# Swaps in a minibinder against a DeoR family regulator

The target is a DeoR family transcriptional regulator from Enterobacterales, possibly just one domain of it.

Target sequence: MIPIERHQRILALVEQRGAVSINELTEILGVSHMTIRRDVSKLEEQGLLVSVSGGVRAVSRLAAEPSHLVKSTLQSEEKQAIGALAASHIAKNSCIYLDAGTTTLALARAILDRNDLQVVTNDFEITQLLIDASQCGVIHTGGTLCRENRSCVGESAARTLRHLAYRYGLYLRQRLGQSRDIHP

Starting binder sequence: MEKRLKKLFEFIEKIDEYFDENDDDSDYEYVAFVDEDGNSTVDVFKDGVFYFGYLDKDNKIHFKKL

Co-folded model of the target and the binder:
């Protein structure tokens, strides 16, 4: 398991359970106590969790009942953190697909300085952002416009693949035409 | 690049098939990746939960809750 995956697992466990012991993390993740302590130290330095005696707990569990403004801000910060974490998973020269959504938009904002990515998306807001503020290659899947959402949220993989096969010529269309259509 | 895009399209199909079979009306968003070595991974954001997915050597998709 690479370190970024392990850090994500630690954060998820702490969020789910409120607090998790170092021993539990060692057992669940199959790594040494020293590895867990290093991970926790890094995550605590980033403000993502808090060390307690023998374990760690979520930063969000320390807050008193927040106002609606504080709750709204915390949700935005969570999407930004998730987007940044997902961006760190993107290896050099990757091809990536960004499904429509506000969390994937936060990821798109985290990769604007990349010039080595080929991005595929069905979202018009993500497309506009990447055109305006990045050097990424961008392929939009196209299709019927959903004016309400300004995107093609919830489109099936089969419809996405048919659009991409059309854009990349008859070879891709012939391969996809041998597959059965998938309906939602 | 063309090979990686083909892998990406195939992986998207598997991801969507997985969630069609297991979706319980929850909304989800995902980001699928194919790196320069052809490794396929996905991050899924569903109901405020982050899942990590990958293809194994037998082209089976596996998810881990994060």
């Amino acid at each position: 398991m690479i370190p970024i995956e392990r850090h994500q697992r630690i954060l998820a466990l702490v969020e789910q359970r409120g607090a998790v012991s170092i021993n539990e993390l060692t057992e669940i993740l199959g790594v040494s106590h020293m590895t867990i302590r290093r991970d926790v130290s890094k995550l605590e330095e980033q403000g993502l969790l808090v060390s307690v005696s023998g374990g760690v707990r979520a930063v969000s569990r320390l807050a008193a009942e927040p106002s609606h403004l504080v709750k709204s801000t915390l949700q935005s910060e969570e999407k930004q953190a998730i987007g940044a974490l997902a961006a760190s998973h993107i290896a050099k020269n990757s091809c990536i697909y960004l499904d429509a959504g506000t969390t994937t938009l936060a990821l798109a904002r985290a990769i604007l300085d990349r010039n080595d990515l080929q991005v595929v998306t069905n979202d018009f807001e993500i497309t506009q952002l990447l055109i305006d503020a990045s050097q990424c290659g961008v392929i939009h899947t196209g299709g019927t416009l959903c004016r309400e959402n300004r995107s093609c949220v919830g489109e099936s993989a089969a419809r996405t693949l048919r659009h991409l096969a059309y854009r990349y010529g008859l070879y891709l269309r012939q391969r996809l035409g041998q597959s059965r259509d998938i309906h939602p | 690049m063309e090979k990686r895009l083909k892998k990406l399209f195939e992986f998207i199909e598997k991801i969507d098939e997985y969630f069609d079979e297991n979706d319980d009306d929850s909304d989800y968003e995902y980001v699928a990746f194919v790196d320069e070595d052809g490794n396929s991974t996905v991050d899924v954001f569903k109901d405020g939960v982050f899942y990590f997915g990958y293809l194994d050597k037998d082209n089976k998709i596996h998810f881990k809750k994060l």

All structures and binding effects here are predicted from modelled interfaces, and none is measured.

## I12T, E29I, F45E and F52W

True or false: this design would outperform the starting binder against the target.

False: it is predicted to fall far short, with no reliable placement on the target. In the starting binder, Glu29 hydrogen-bonds to the backbone of target Thr102, Thr103 and Thr104, which an isoleucine side chain cannot do. Binder Phe45 rests against target Ile82 and Ala86, and binder Ile12 against target Tyr97, so polar replacements probably suit neither site. Binder Phe52 has no lasting contact. No single swap can be blamed.

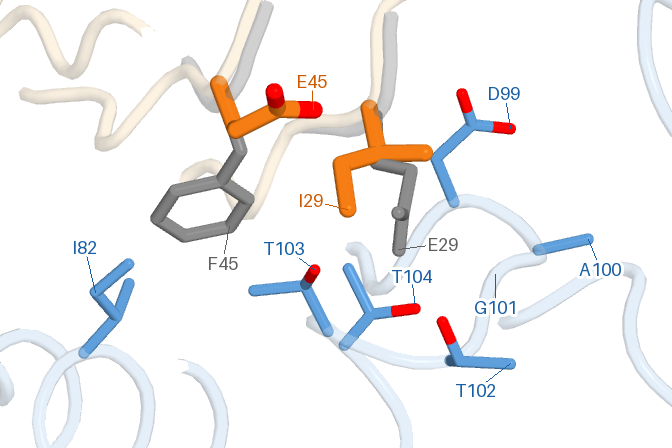
E29I and F45E are overlaid on the earlier pose near target Ile82 and Asp99 to Thr104, with old side chains gray, new ones orange and target residues blue. Throughout, dashed lines are the polar contacts of just the one model drawn; only those that persist from model to model count as bonds in the text.

## E13Y and A32E

Which direction does the affinity move with E13Y and A32E?

Sharply downward in the prediction, which finds no convincing pose. Binder Glu13 has no regular partner in the starting complex, but Ala32, in the binder's first strand, pairs backbone to backbone with target Tyr97. A longer, charged side chain may crowd that pairing, though the two swaps cannot be separated.

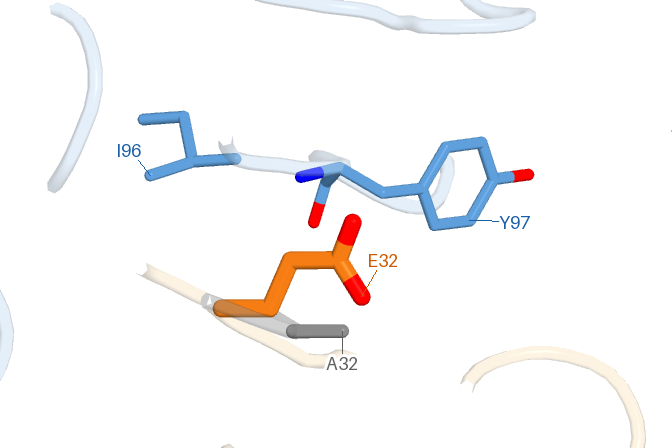
A32E is overlaid on the earlier pose beside target Ile96 and Tyr97.

## Y30K

Does Y30K leave the binder binding better or worse than the running best?

Worse, as modelled. Like the tyrosine, binder Lys30 lies against target Tyr97 and Asp99 and keeps the backbone bond to Asp99, and it adds a salt bridge to that residue. However, binder Glu29 loses its bond to the side chain of target Thr104, and binder Phe45 and Phe50 lose touch with target Ala86. The aromatic ring seems to seat this strand better than a charge pair does.

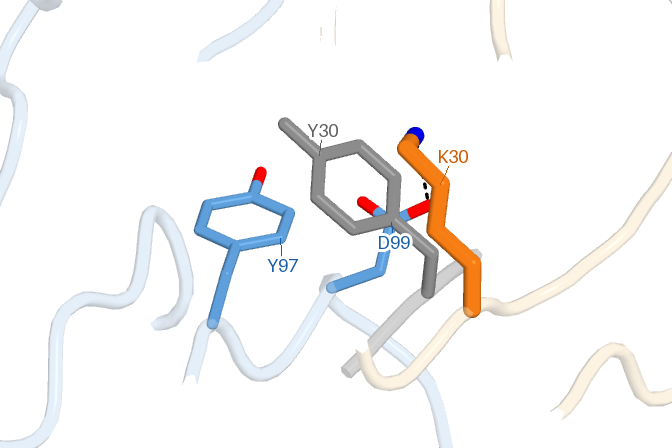
Y30K is shown with target Tyr97 and Asp99.

## E29D

True or false: the E29D design would outperform the running best.

False: predicted binding is far poorer, and the pose becomes uncertain. Binder Glu29 reaches target Thr102 to Thr104 at the start of a helix, where exposed backbone NH groups typically welcome a carboxylate. Aspartate has the same charge but is one carbon shorter, which suggests that reach matters as well as charge.

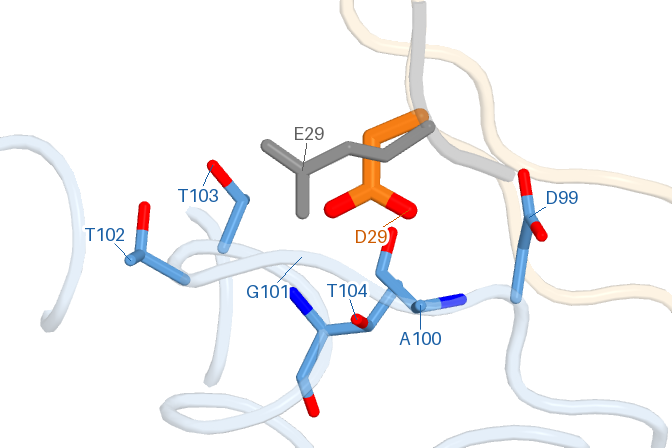
E29D is overlaid on the earlier pose beside target Asp99 to Thr104.

## L5F, L8I, Y30F and F45V

Which way does the affinity move with these swaps?

Steeply downward, by prediction, with no dependable pose. In the binder's first helix, Leu5 meets target Cys95, Gln118, Ile139 and Tyr168, while Leu8 covers target Cys95 to Tyr97 and Val120. In the binder's strands, Y30F removes a hydroxyl near target Asp99, and F45V shrinks the side chain facing target Ile82. All the new residues are hydrophobic, so shape may be the trouble, but the culprit is unknown.

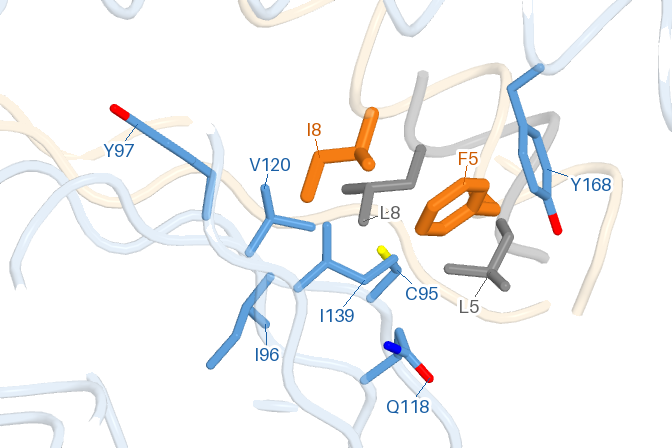
L5F and L8I are shown with target Cys95, Ile96, Tyr97, Gln118, Val120, Ile139 and Tyr168.

## D35W

Is binding better or worse with D35W?

Much worse in the model, which cannot settle on a pose. Binder Asp35, at the end of the first strand, only grazes Ala91 and Ser94 in a target loop. Such light contact hardly explains the result, though a bulky indole may not fit where a small polar group does.

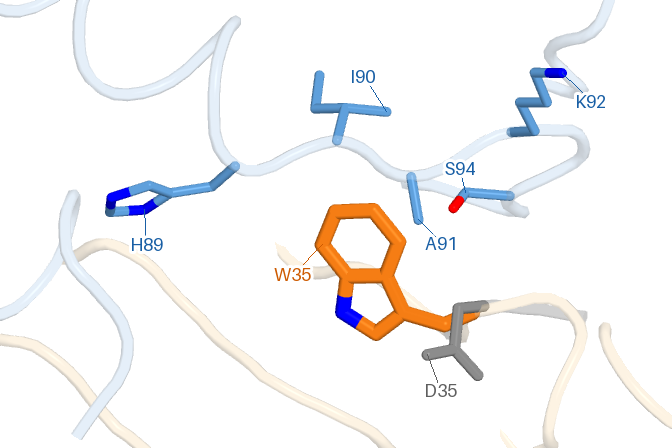
D35W is overlaid on the earlier pose near target His89, Ile90, Ala91, Lys92 and Ser94.

## R4Q and F50L

True or false: this pair would outperform the running best.

True: it is predicted to bind better and becomes the running best. In the binder's helix, Gln4 does what arginine did, bonding to the backbone of target Asn93 and touching Cys95. In the third strand, binder Leu50 keeps target Leu85 but gives up the phenylalanine's contacts with Ala86 and His89. These contacts do not explain the gain, and neither swap can claim it alone.

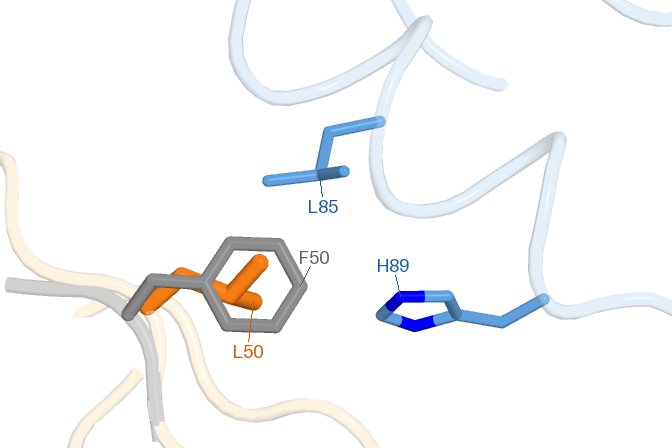
F50L is shown near target Leu85 and His89, with the old binder overlaid on the new pose.

## E29D, Y30A, F45H and L50I

Where does the affinity go with this combination?

Far downward, according to the prediction, and no trustworthy pose emerges. E29D has already had that effect alone in the starting binder, so it may be enough here. In addition, Y30A removes the ring lying against target Tyr97, F45H puts a more polar ring by target Ile82, and L50I reshapes the side chain facing target Leu85. Their separate effects stay hidden.

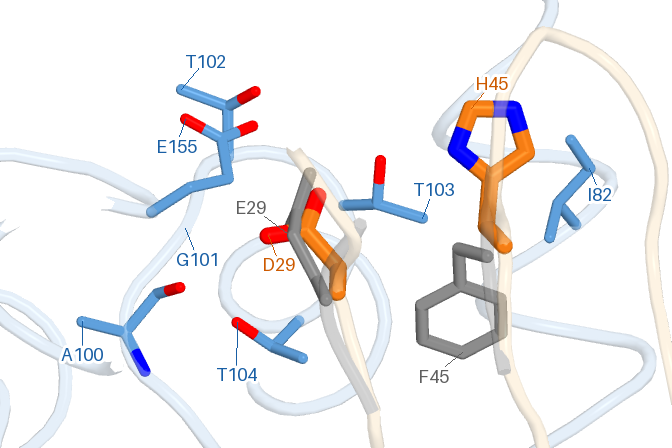
E29D and F45H are overlaid on the earlier pose near target Ile82, Ala100 to Thr104 and Glu155.

## L5M, K6H, D16E and A32Y

Do these swaps leave binding better or worse than the running best?

Worse, in the computed comparison. Binder Met5 trades the leucine's contact with target Ile139 for Gln118, Val120 and Tyr168. Binder Glu16 reaches target Ala158, Tyr32 adds packing against target Tyr97, and His6 stays uninvolved. But the binder shifts: its Leu8 leaves target Val120, its Tyr30 leaves target Tyr97, and its Asp43 stops bonding to target His89. The new contacts apparently fail to repay the lost ones.

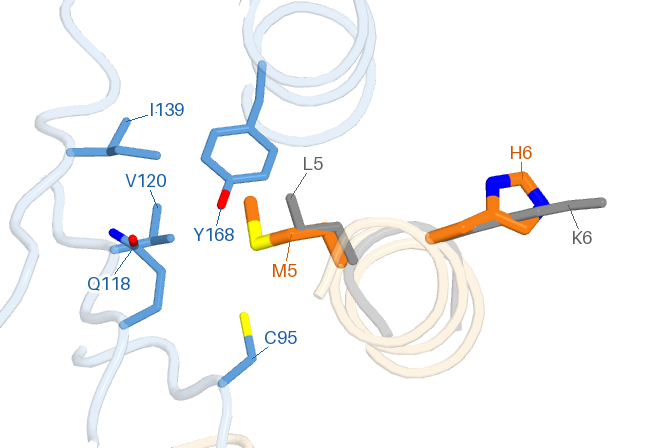
L5M and K6H are shown near target Cys95, Gln118, Val120, Ile139 and Tyr168, with the old binder overlaid on the new pose.

## D27N and D43P

True or false: the D27N and D43P design would outperform the running best.

False: it is expected to underperform. Binder position 27, in a loop, has no stable contact either way. In the binder's second strand, Pro43 exchanges the aspartate's hydrogen bond to target His89 for packing against Ala86, and the pose moves. Proline lacks a backbone NH and often distorts strands, making it the likelier cause, though it is not tested alone.

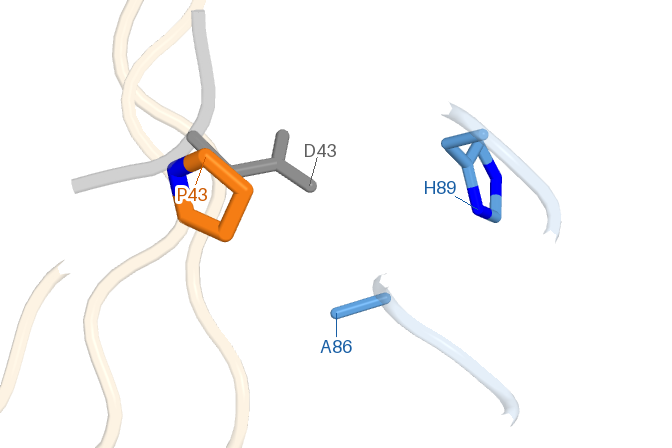
D43P is shown with target Ala86 and His89.

## E2L, L5W, F9Y and D16Q

Which direction does the affinity take with these helix swaps?

Upward, the prediction says, and this design becomes the running best. Binder Leu2 meets target Ala165 and Tyr168, where glutamate had no regular partner. Binder Trp5 keeps target Ile139 and spreads across Leu161, Leu164 and Ala165. Binder Tyr9 contacts target Ala158, Leu161 and Arg162, whereas the phenylalanine touched Val120. Binder Gln16 makes no lasting contact. Broader nonpolar coverage of this target helix plausibly explains the gain, but the credit belongs to the group.

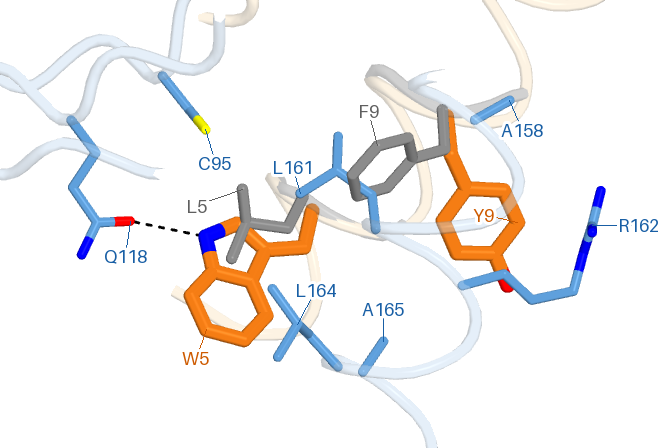
L5W and F9Y are shown near target Cys95, Gln118, Ala158, Leu161, Arg162, Leu164 and Ala165, with the old binder overlaid on the new pose.

## Y9I, E29N, V34D and D35H

Does this design bind better or worse than the running best?

Far worse, as predicted, with no credible pose. E29N both shortens and neutralizes the side chain that grips target Thr102 to Thr104. Y9I removes the ring beside target Leu161, V34D puts a poor strand former where the binder pairs with target Cys95, and D35H enlarges the residue near target Ser94. Any of them could contribute.

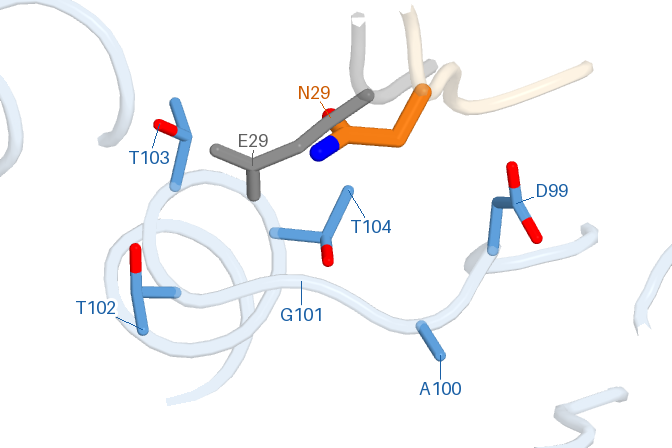
E29N is shown with target Asp99 to Thr104.

## D43L

True or false: the D43L design would outperform the running best.

True, by a wide predicted margin, and it becomes the running best. Binder Asp43 hydrogen-bonded to target His89, whereas leucine nestles against both His89 and Ala86. Elsewhere, binder Trp5 gains target Cys95, Val31 gains target Ile96, and Gln16 bonds to the backbone of target Gly154, although binder Phe33 leaves His89. This patch seems to prefer a nonpolar side chain that covers both residues and, unlike proline, suits a strand.

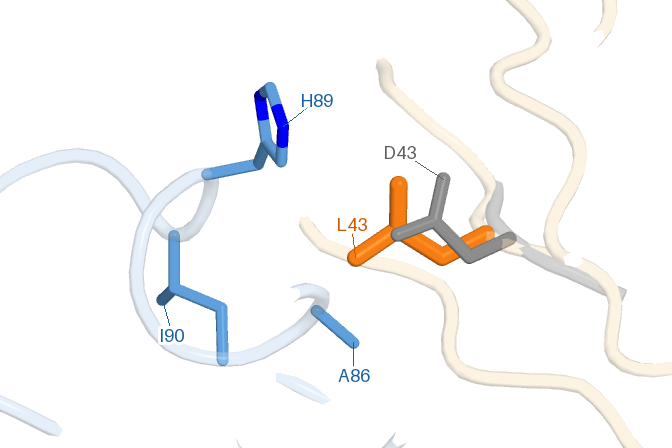
D43L is shown with target Ala86, His89 and Ile90.

## L8K, Y9V, Y30T and L66S

How does the affinity move with these swaps?

A long way downward in the model. Binder Lys8 loses all of the leucine's packing with target Cys95, Ile96, Tyr97 and Leu161. Binder Val9 retains only target Arg162, Thr30 keeps only its backbone bond to target Asp99, and the terminal Ser66 gives up target His89 and just brushes Leu85. The pose also shifts. The combined loss of hydrophobic packing is the probable cause.

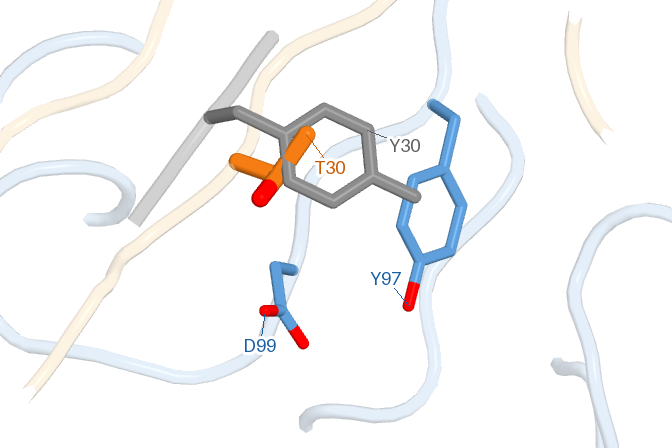
Y30T is shown with target Tyr97 and Asp99.

## D35I

Does D35I leave binding better or worse than the running best?

Worse, by prediction. Binder Asp35 skims the target loop from Ala91 to Ser94, while Ile35 forms a backbone bond with target Cys95. Despite some new packing elsewhere, binder Leu8 loses target Cys95 and Ile96, and binder Gln16 loses its bond to target Gly154. Together with D35W, this suggests that larger hydrophobic residues here disturb the wider fit.

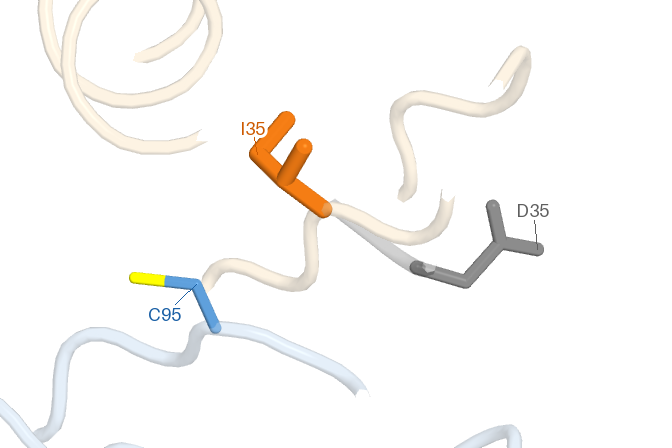
D35I is shown near target Cys95, with the old binder overlaid on the new pose.

## The overall best design

The best design carries E2L, R4Q, L5W, F9Y, D16Q, D43L and F50L. It has a confidently modelled interface and is predicted to bind far better than the starting binder.

Its sequence: MLKQWKKLYEFIEKIQEYFDENDDDSDYEYVAFVDEDGNSTVLVFKDGVLYFGYLDKDNKIHFKKL

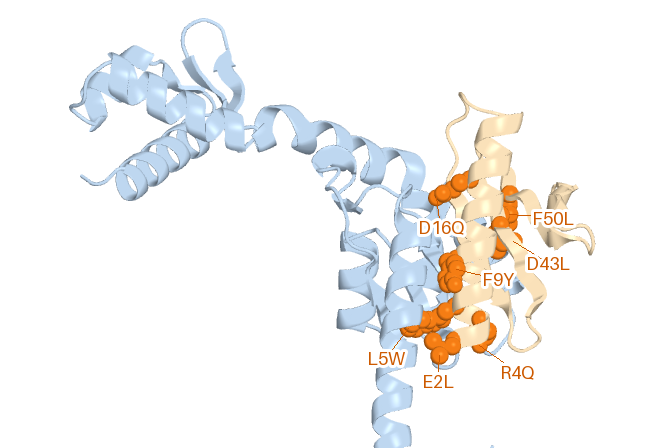
The whole final complex shows the target in pale blue, the binder in pale orange and the side chains that differ from the start as orange spheres.

## What does this target want from a binder?

The predictions favor a binder strand whose positions 30, 32 and 34 pair with the backbone of target Asp99, Tyr97 and Cys95. They favor glutamate at binder position 29, long enough to reach target Thr102 to Thr104, and tyrosine over lysine at 30.

Hydrophobic packing carries much of the remaining modelled interface. Binder Leu8 and Ile12 lie against target Tyr97, while Leu2, Trp5 and Tyr9, favored as a group, cover the target surface from Ala158 to Tyr168. On the other side, binder Leu43, Phe45 and Leu50 cover target Ile82, Leu85, Ala86 and His89, with Leu43 the clearest single gain.

The predictions argue against shortening Glu29 or placing large hydrophobic residues at binder position 35. Less certainly, because those swaps come in groups, they also disfavor proline at 43 and charges at 8, 32, 34 or 45. An added salt bridge or backbone bond brings no predicted benefit in the designs where established contacts are lost along with it.